# Side-chain swaps in an antibody Fv against a Pseudovibrio carrier domain

The surface this antibody covers combines the target's N-terminus, nearby helices and loops, and its C-terminal tail. The target is a carrier domain-containing protein from Pseudovibrio.

Target sequence: MTYSQAIRSFICDELTTDVSADEIPEDYDLLASGVLDSLALVRLIAWLGETFSLPINEMDLAPEDFLSVKAIDDFILKHEQKAVA

Starting Fv: VH: EVQLQESGPSLVKPSQTLSLTCSVTGDSKPSLAVSWIRKFPGNKLEYMGYILPNGKSYYHPSLKSRISITRDTSKNQYYLQLNSVTTEDTATYYCARADMEYWGQGTSVTVSS VL: DIVLTQSPATLSVTPGDSVSLSCRASQSVSDDLHWYQQKSHESPRLLIKYASTLLSGIPSRFSGSGSGTDFTLSINSVETEDFGMYFCQQSKKGLATFGGGTKLEIK

Predicted complex (target, then binder):
């Protein structure tokens, strides 16, 4: 299972205006490309916390968690596994 | 341990609405995403869609016009509604966690007059 | 749409044989390819995620390889409990899609 469809939709609907969701490769560097600037990253983290009920204030967050759609998906799934266990 | 169980009618007439319930137990975190998958006669699997913890749902394009996936967080239940069914909707229906590590046992649905 | 083609459709073997099941994608899915087992009257069971990562509790006789368009599930020394259906599933684009399956049956 992957949340890549939801992640791409959020990026294209909320963080940028000119990129199609289908056009973002999973490994595309969102930070280096400028899609995620400081404000966009805060909005992404807030969205992740709200959407997936993540305790982001208690988590050890690193920039590498958000480098790409794949990294964000892995981050969500890693937390999901911890929450179940 | 997380457990999922599907329930609903085993027989539905053509043109009616199929309504199924997925009950999730054994988990203290009811906010995890839930997926619906079905298996047709002949062993073809189709991923129907999923619902996120915020209640937003995402659907297979071929089903988009007649599918609804919803939830009741107070009951930890997730619902599949498929409108205007035909015999081609005869399948075993499964719910699963978003990582698809935990599946329900499946419920067999036949669409027949 | 990404189409996954599994071959062979049926594979008849004797316990102890080693086998390879193929999954071919119509376009690259990178390593976003997962393998499931489904025995009669059971729900699907995830075996391998991301082409080659074996899930906890899955016997080490199962392994996966490949990337891009060509993927292989290998079973070293098939046991009687391994007979059933095997499906590949991609998670690269859109909603997940599944292959048509390979039936592993006793000879």
């Amino acid at each position: 299972m992957t949340y890549s469809q939801a992640i791409r939709s959020f990026i294209c609907d909320e963080l940028t205006t000119d990129v199609s969701a289908d056009e973002i490769p999973e490994d595309y560097d969102l930070l280096a490309s400028g899609v995620l600037d400081s404000l966009a990253l805060v909005r992404l983290i807030a969205w992740l916390g709200e959407t997936f009920s993540l305790p982001i204030n208690e988590m050890d967050l690193a920039p590498e968690d958000f480098l790409s759609v794949k990294a964000i998906d892995d981050f969500i799934l890693k937390h999901e596994q911890k929450a179940v266990a | 341990e997380v457990q999922l169980q599907e329930s609903g009618p085993s027989l539905v007439k053509p043109s009616q609405t199929l309504s199924l319930t997925c009950s999730v137990t054994g988990d203290s975190k009811p906010s995890l995403a839930v997926s619906w998958i079905r298996k047709f006669p002949g062993n073809k699997l189709e991923y129907m869609g999923y619902i996120l913890p915020n209640g937003k749902s995402y659907y297979h394009p071929s089903l988009k016009s007649r599918i609804s996936i919803t939830r009741d967080t107070s009951k930890n239940q997730y619902y599949l509604q498929l409108n205007s069914v035909t015999t081609e909707d005869t399948a075993t229906y499964y719910c699963a966690r978003a990582d698809m590590e935990y599946w329900g046992q499946g419920t067999s649905v036949t669409v027949s007059s | 749409d990404i189409v996954l083609t599994q071959s062979p459709a049926t594979l008849s073997v004797t316990p102890g044989d080693s086998v390879s099941l193929s999954c071919r994608a119509s376009q690259s899915v990178s390593d976003d390819l997962h393998w499931y087992q489904q025995k009669s009257h059971e729900s699907p069971r995830l075996l391998i995620k991301y082409a080659s990562t074996l899930l906890s509790g899955i016997p080490s006789r199962f392994s996966g390889s490949g990337s891009g368009t060509d993927f292989t599930l290998s079973i070293n020394s098939v046991e009687t409990e391994d007979f059933g259906m095997y499906f590949c599933q991609q998670s690269k684009k859109g909603l997940a899609t599944f292959g048509g399956g390979t039936k592993l049956e006793i000879k």

All structures and binding effects here are computed predictions, with no experimental measurements behind them. Binder residues carry HC (heavy chain) or LC (light chain), unlabelled residues are the target's, and numbering is sequential along each chain.

Initially, CDR-H2 rests against Y3, Q5, A6, T51 and F52, CDR-H1 reaches E80 and A83, and the light chain meets E26 and K70. A script chooses the swaps, and each step is compared with the reference, the best design so far.

## Step 1: HC D99->F / LC D31->E / LC Y50->Q

HC D99 grazes M1, L77, E80 and Q81, LC Y50 brushes D74 and L77, and LC D31 has no lasting contact. The combination is predicted to be deleterious, so the reference stays. The variant cannot be placed reliably, which leaves the cause open.

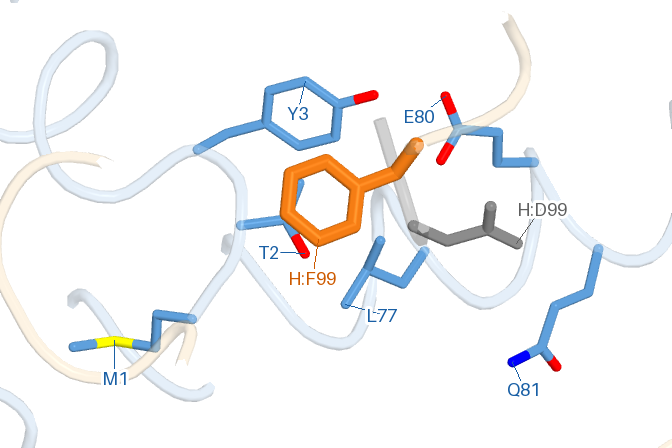
HC D99->F near M1, L77, E80 and Q81, with the old side chain gray, the new one orange and target residues blue. The close-ups each come from a single predicted structure, whose polar contacts are dashed; the description keeps to bonds found in a majority of the models.

## Step 2: LC K92->Y / LC K93->Y

In CDR-L3, LC K92 forms a salt bridge with E26, while LC K93 holds nothing steadily. The modelled interface improves greatly, and this becomes the reference.

The binder shifts, with LC Y92 against E26, LC Y93 skimming S4, R8 and D22, and LC D32 hydrogen bonding to the M1 backbone. Broad rings may suit this patch better than flexible lysines, even at the cost of a salt bridge.

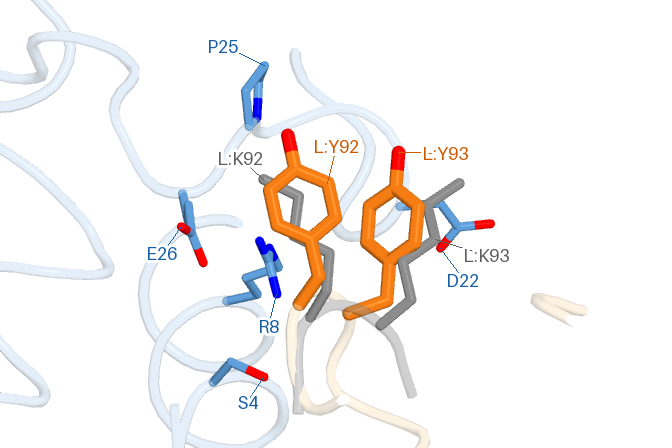
LC K92->Y / LC K93->Y with S4, R8, D22, P25 and E26.

## Step 3: HC L32->V / HC A98->V / LC G94->A

HC A98 lies against Y3, LC G94 grazes S4 and Q5, and HC L32 now lacks a steady partner. These swaps are expected to help and are carried forward.

HC V98 covers both T2 and Y3, LC A94 meets Q5, and HC V32 remains unengaged. The slightly larger side chains at HC 98 and LC 94 plausibly fill gaps.

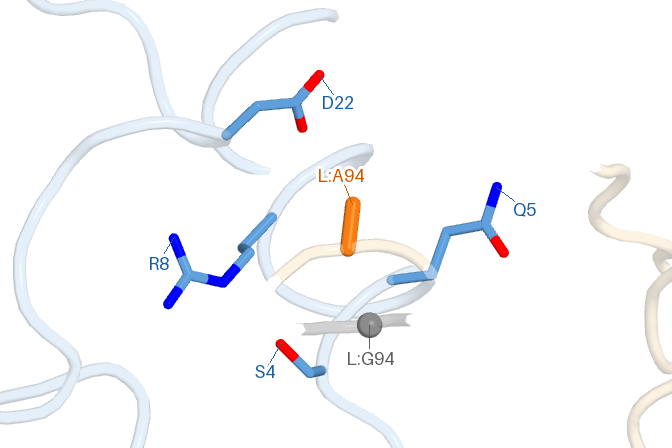
LC G94->A with S4, Q5, R8 and D22.

## Step 4: HC L52->Y / LC D32->E

HC L52 nestles among Y3, T51 and F52. LC D32 bonds to the M1 backbone, close to the like charge of E26. The pair is predicted to destabilize the complex strongly and is dropped. No dependable binding mode emerges, but tyrosine may crowd the leucine's niche, or glutamate may overreach the backbone bond.

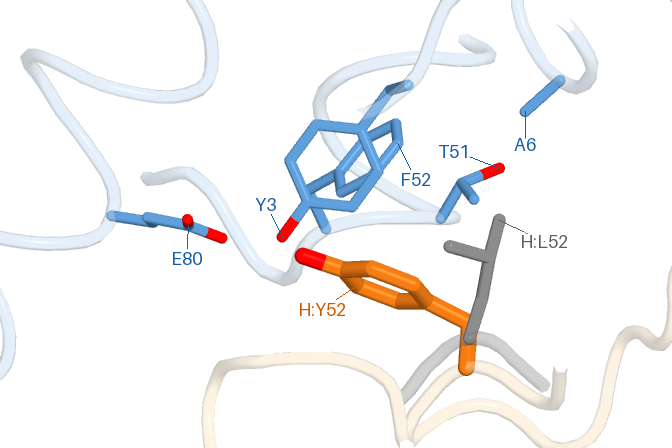
HC L52->Y laid onto the earlier pose, with Y3, A6, T51, F52 and E80.

## Step 5: HC K29->G / HC A33->V / HC D99->E

The old residues make only glancing contacts: HC K29 with V84, HC A33 with Y3 and HC D99 with T2. The modelled interface deteriorates sharply, and the reference stands. The variant's placement is uncertain, and such faint contacts do not explain the loss.

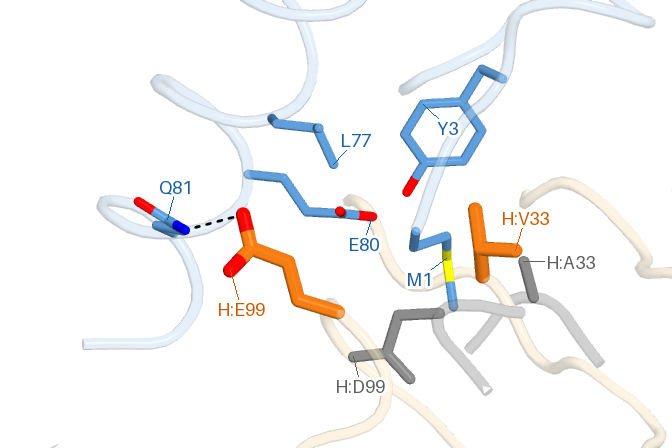
HC D99->E / HC A33->V with M1, Y3, L77, E80 and Q81.

## Step 6: HC Y50->L / HC Y59->S / LC S91->W

HC Y50 lies on Q5 and A6 and bonds to the A6 backbone. HC Y59 bonds to Q5 through its own backbone, and LC S91 hydrogen bonds to the M1 backbone. This set is expected to hurt badly and is discarded.

HC S59 keeps its bond, but HC L50 retains only Q5, and LC W91 leans on M1 without hydrogen bonding. Lost bonds to the target's backbone are a likely cost.

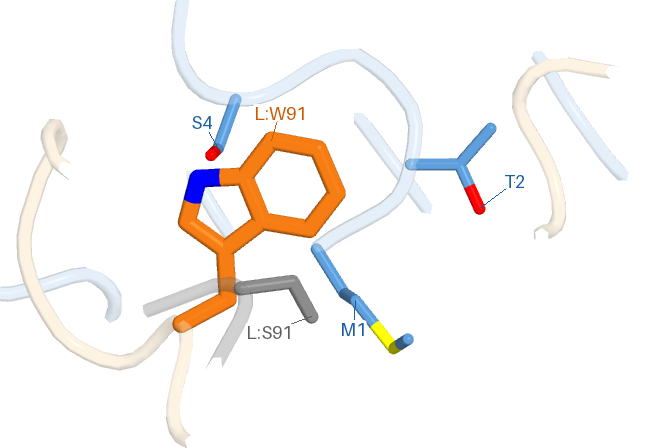
LC S91->W with M1, T2 and S4.

## Step 7: HC Y50->F / LC S30->N / LC A94->V

HC Y50 bonds to the A6 backbone, LC S30 brushes E26, and LC A94 sits against Q5. The trio is predicted to be strongly deleterious and is set aside. No trustworthy arrangement results. Phenylalanine lacks tyrosine's hydrogen-bonding hydroxyl, and valine may be too bulky beside Q5.

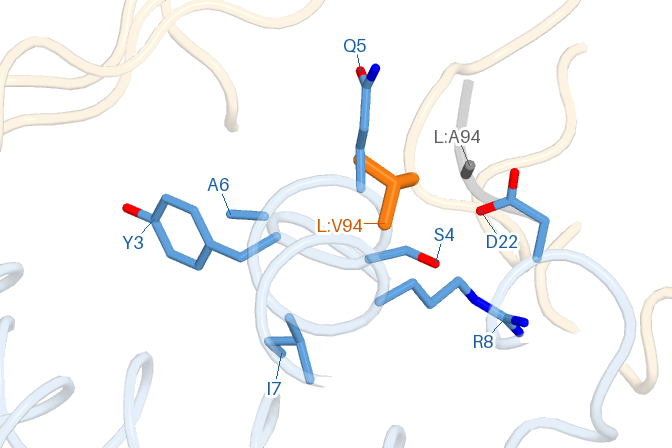
LC A94->V laid onto the earlier pose, with Y3, S4, Q5, A6, R8 and D22.

## Step 8: LC L95->Y

LC L95, in CDR-L3, has no persistent contact with the target. The swap is predicted to stabilize the complex and joins the reference.

LC Y95 reaches Q5 and D22. HC Y47 and HC Y50 gain hydrogen bonds to Q5, while LC A94 loosens its contact there. The longer, polar ring seems to complete a tyrosine cluster around this glutamine.

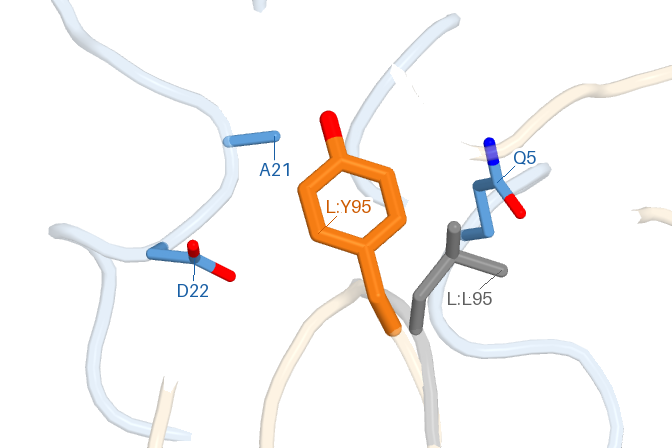
LC L95->Y with Q5, A21 and D22.

## Step 9: HC A33->G

HC A33, in CDR-H1, touches Y3 only lightly. Removing its methyl group is expected to hurt severely, so alanine stays. The variant has no reliable placement. Glycine may loosen the loop or leave a gap beside Y3.

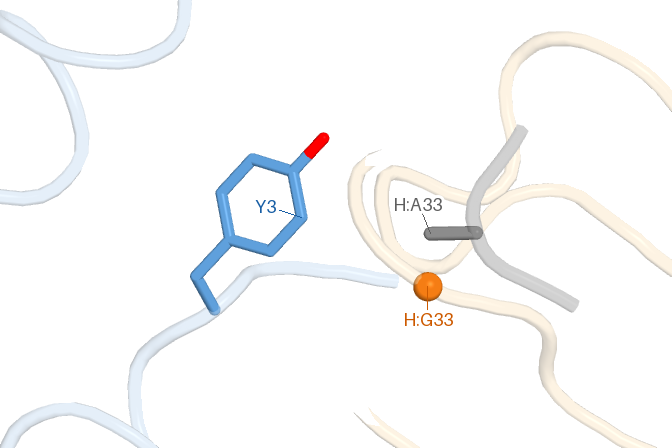
HC A33->G beside Y3.

## Step 10: LC Y93->H / LC A94->G

The backbone of LC Y93 bonds to S4, and LC A94 skims S4, Q5, R8 and D22. The modelled interface deteriorates greatly, and neither swap is kept.

The binder moves, both new residues merely graze R8, and LC D32 loses its M1 bond. A smaller, more flexible CDR-L3 tip may seat less well.

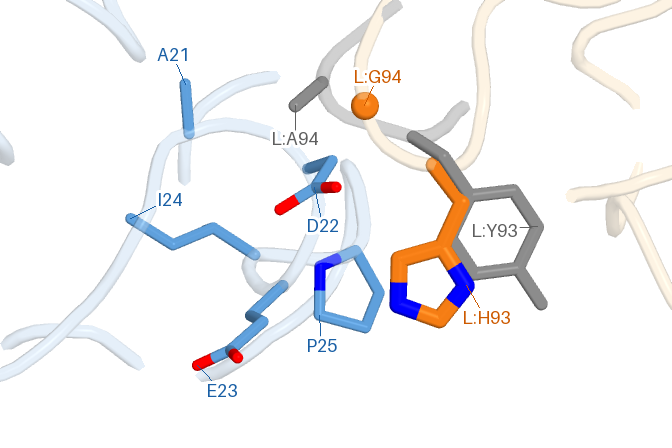
LC Y93->H / LC A94->G near D22, E23 and P25, with the old binder laid onto the new pose.

## Step 11: HC P30->T / HC K56->N / LC S91->D

HC P30 rests on A85, HC K56 is unengaged, and LC S91 bonds to the M1 backbone. The combination is predicted to be neutral, leaving the reference unchanged.

Neither HC T30 nor HC N56 finds a steady partner. LC D91 preserves the M1 bonds, suggesting that another small polar residue can serve here.

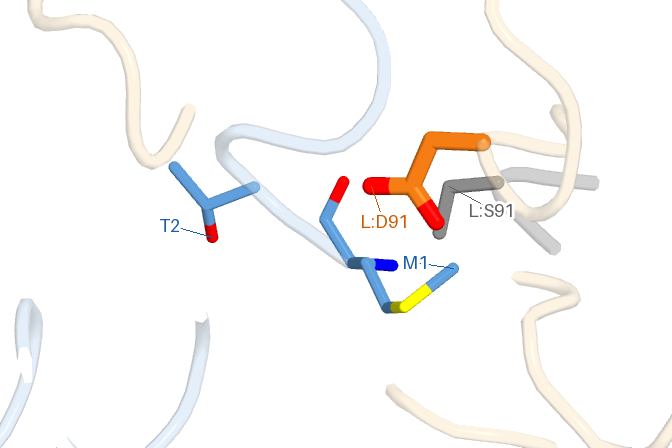
LC S91->D with M1 and T2.

## Step 12: HC V98->Y / LC D32->Y

HC V98 covers T2 and Y3, and LC D32 bonds to M1 near E26. The swaps are predicted to destabilize the complex greatly and are rejected.

In a shifted pose, HC Y98 only brushes T2, while LC Y32 gives up M1 for E26, D27 and K70. Removing a like-charge pairing apparently cannot offset the weakened hold on the N-terminus.

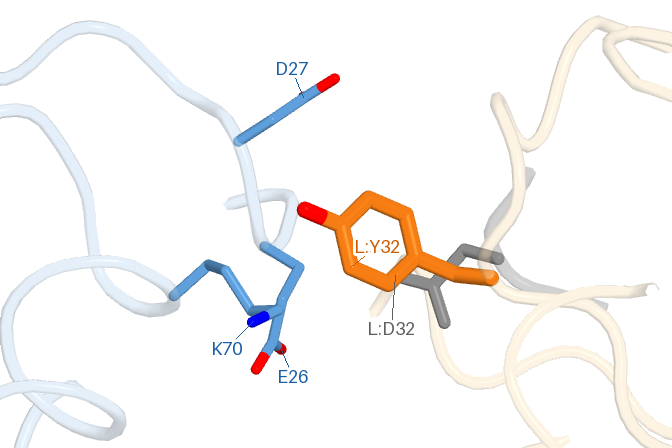
LC D32->Y with E26, D27 and K70, with the old binder laid onto the new pose.

## Step 13: HC N54->S / LC D32->E / LC S91->M

HC N54 lies against T51 and bonds to it backbone to backbone. LC D32 and LC S91 both hold the M1 backbone. A strongly deleterious effect is predicted, so the reference remains. The binding mode is unresolved, though longer side chains may disturb the bonding around M1.

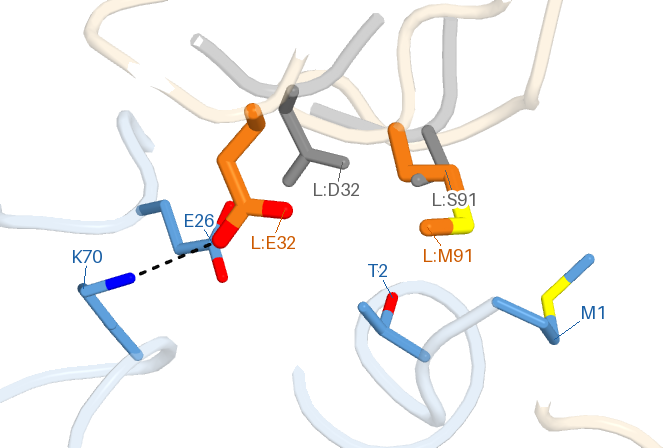
LC S91->M / LC D32->E with M1, T2, E26 and K70.

## Step 14: LC A94->G

LC A94 makes light contact with S4, Q5, R8 and D22. On its own, this swap is expected to hurt considerably, and alanine is retained.

The backbone of LC G94 bonds to R8, but HC Y47 loses Q5. The methyl group probably steadies the loop, and its removal could account for much of step 10.

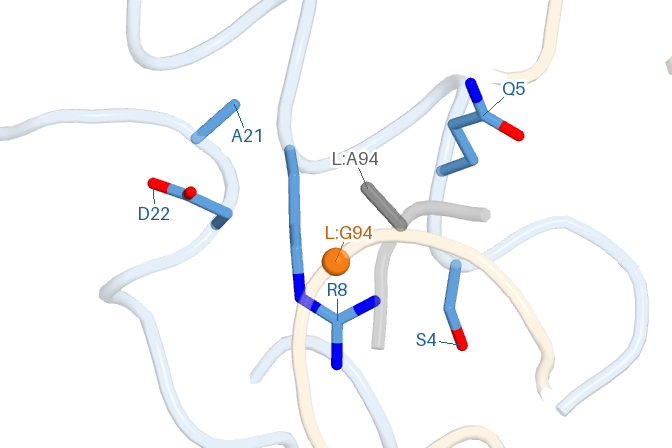
LC A94->G with S4, Q5, R8, A21 and D22.

## Step 15: HC K29->V / HC P30->T / HC V34->W

HC K29 bonds to the E80 backbone and lies along Q81, HC P30 rests on A85, and HC V34 has no steady contact. The set is predicted to be beneficial and becomes the reference.

HC T30 grazes S53, and the other new residues hold nothing steadily. Instead, HC V2 meets A83, and HC D27 engages K82 and A83. The gain looks indirect, perhaps from a reshaped CDR-H1, and no single swap can be credited.

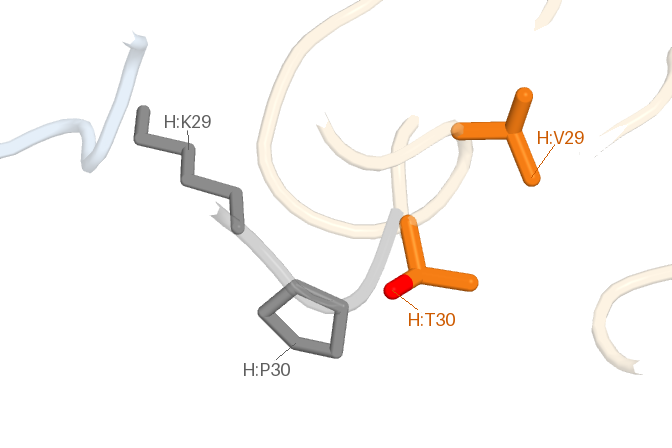
HC K29->V / HC P30->T, with the old binder laid onto the new pose and no target residue close enough to draw.

## What the target asks of a binder

The best design combines steps 2, 3, 8 and 15. Its interface is modelled with confidence and improves greatly on the start.

Final Fv: VH: EVQLQESGPSLVKPSQTLSLTCSVTGDSVTSVAWSWIRKFPGNKLEYMGYILPNGKSYYHPSLKSRISITRDTSKNQYYLQLNSVTTEDTATYYCARVDMEYWGQGTSVTVSS VL: DIVLTQSPATLSVTPGDSVSLSCRASQSVSDDLHWYQQKSHESPRLLIKYASTLLSGIPSRFSGSGSGTDFTLSINSVETEDFGMYFCQQSYYAYATFGGGTKLEIK

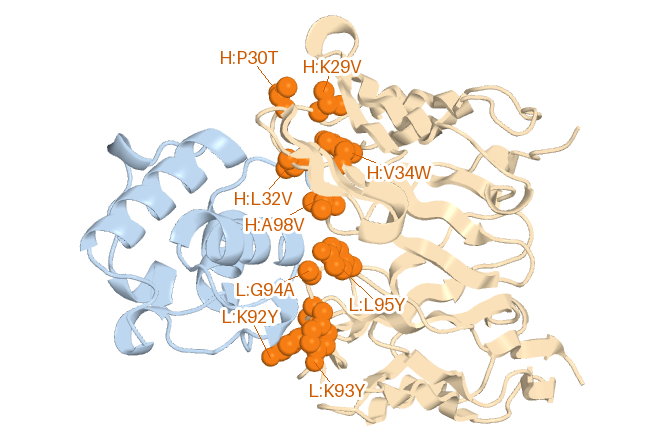
The final complex, with the target pale blue, the binder pale orange and side chains that differ from the start as orange spheres.

The predictions favor a close fit around the target's N-terminal stretch. Small polar residues at LC 32 and LC 91 bond to the M1 backbone, and compact HC V98 and HC A33 meet Y3. Tyrosines at HC 47, HC 50, HC 58 and LC 95 line Q5 and A6, while those at LC 92 and LC 93 cover P25, E26 and D22.

HC L52, HC P53 and HC N54 supply a largely nonpolar fit against T51 and F52. At the tail, acidic HC D27 and HC D99 meet K82.

The clearest thing to avoid is glycine at HC 33 or LC 94, each predicted to hurt badly on its own. Larger residues at HC 52 or LC 32, aromatic bulk at HC 98, large hydrophobic residues at LC 91 and loss of the HC Y50 hydroxyl also look unfavorable, although each appears only alongside other swaps.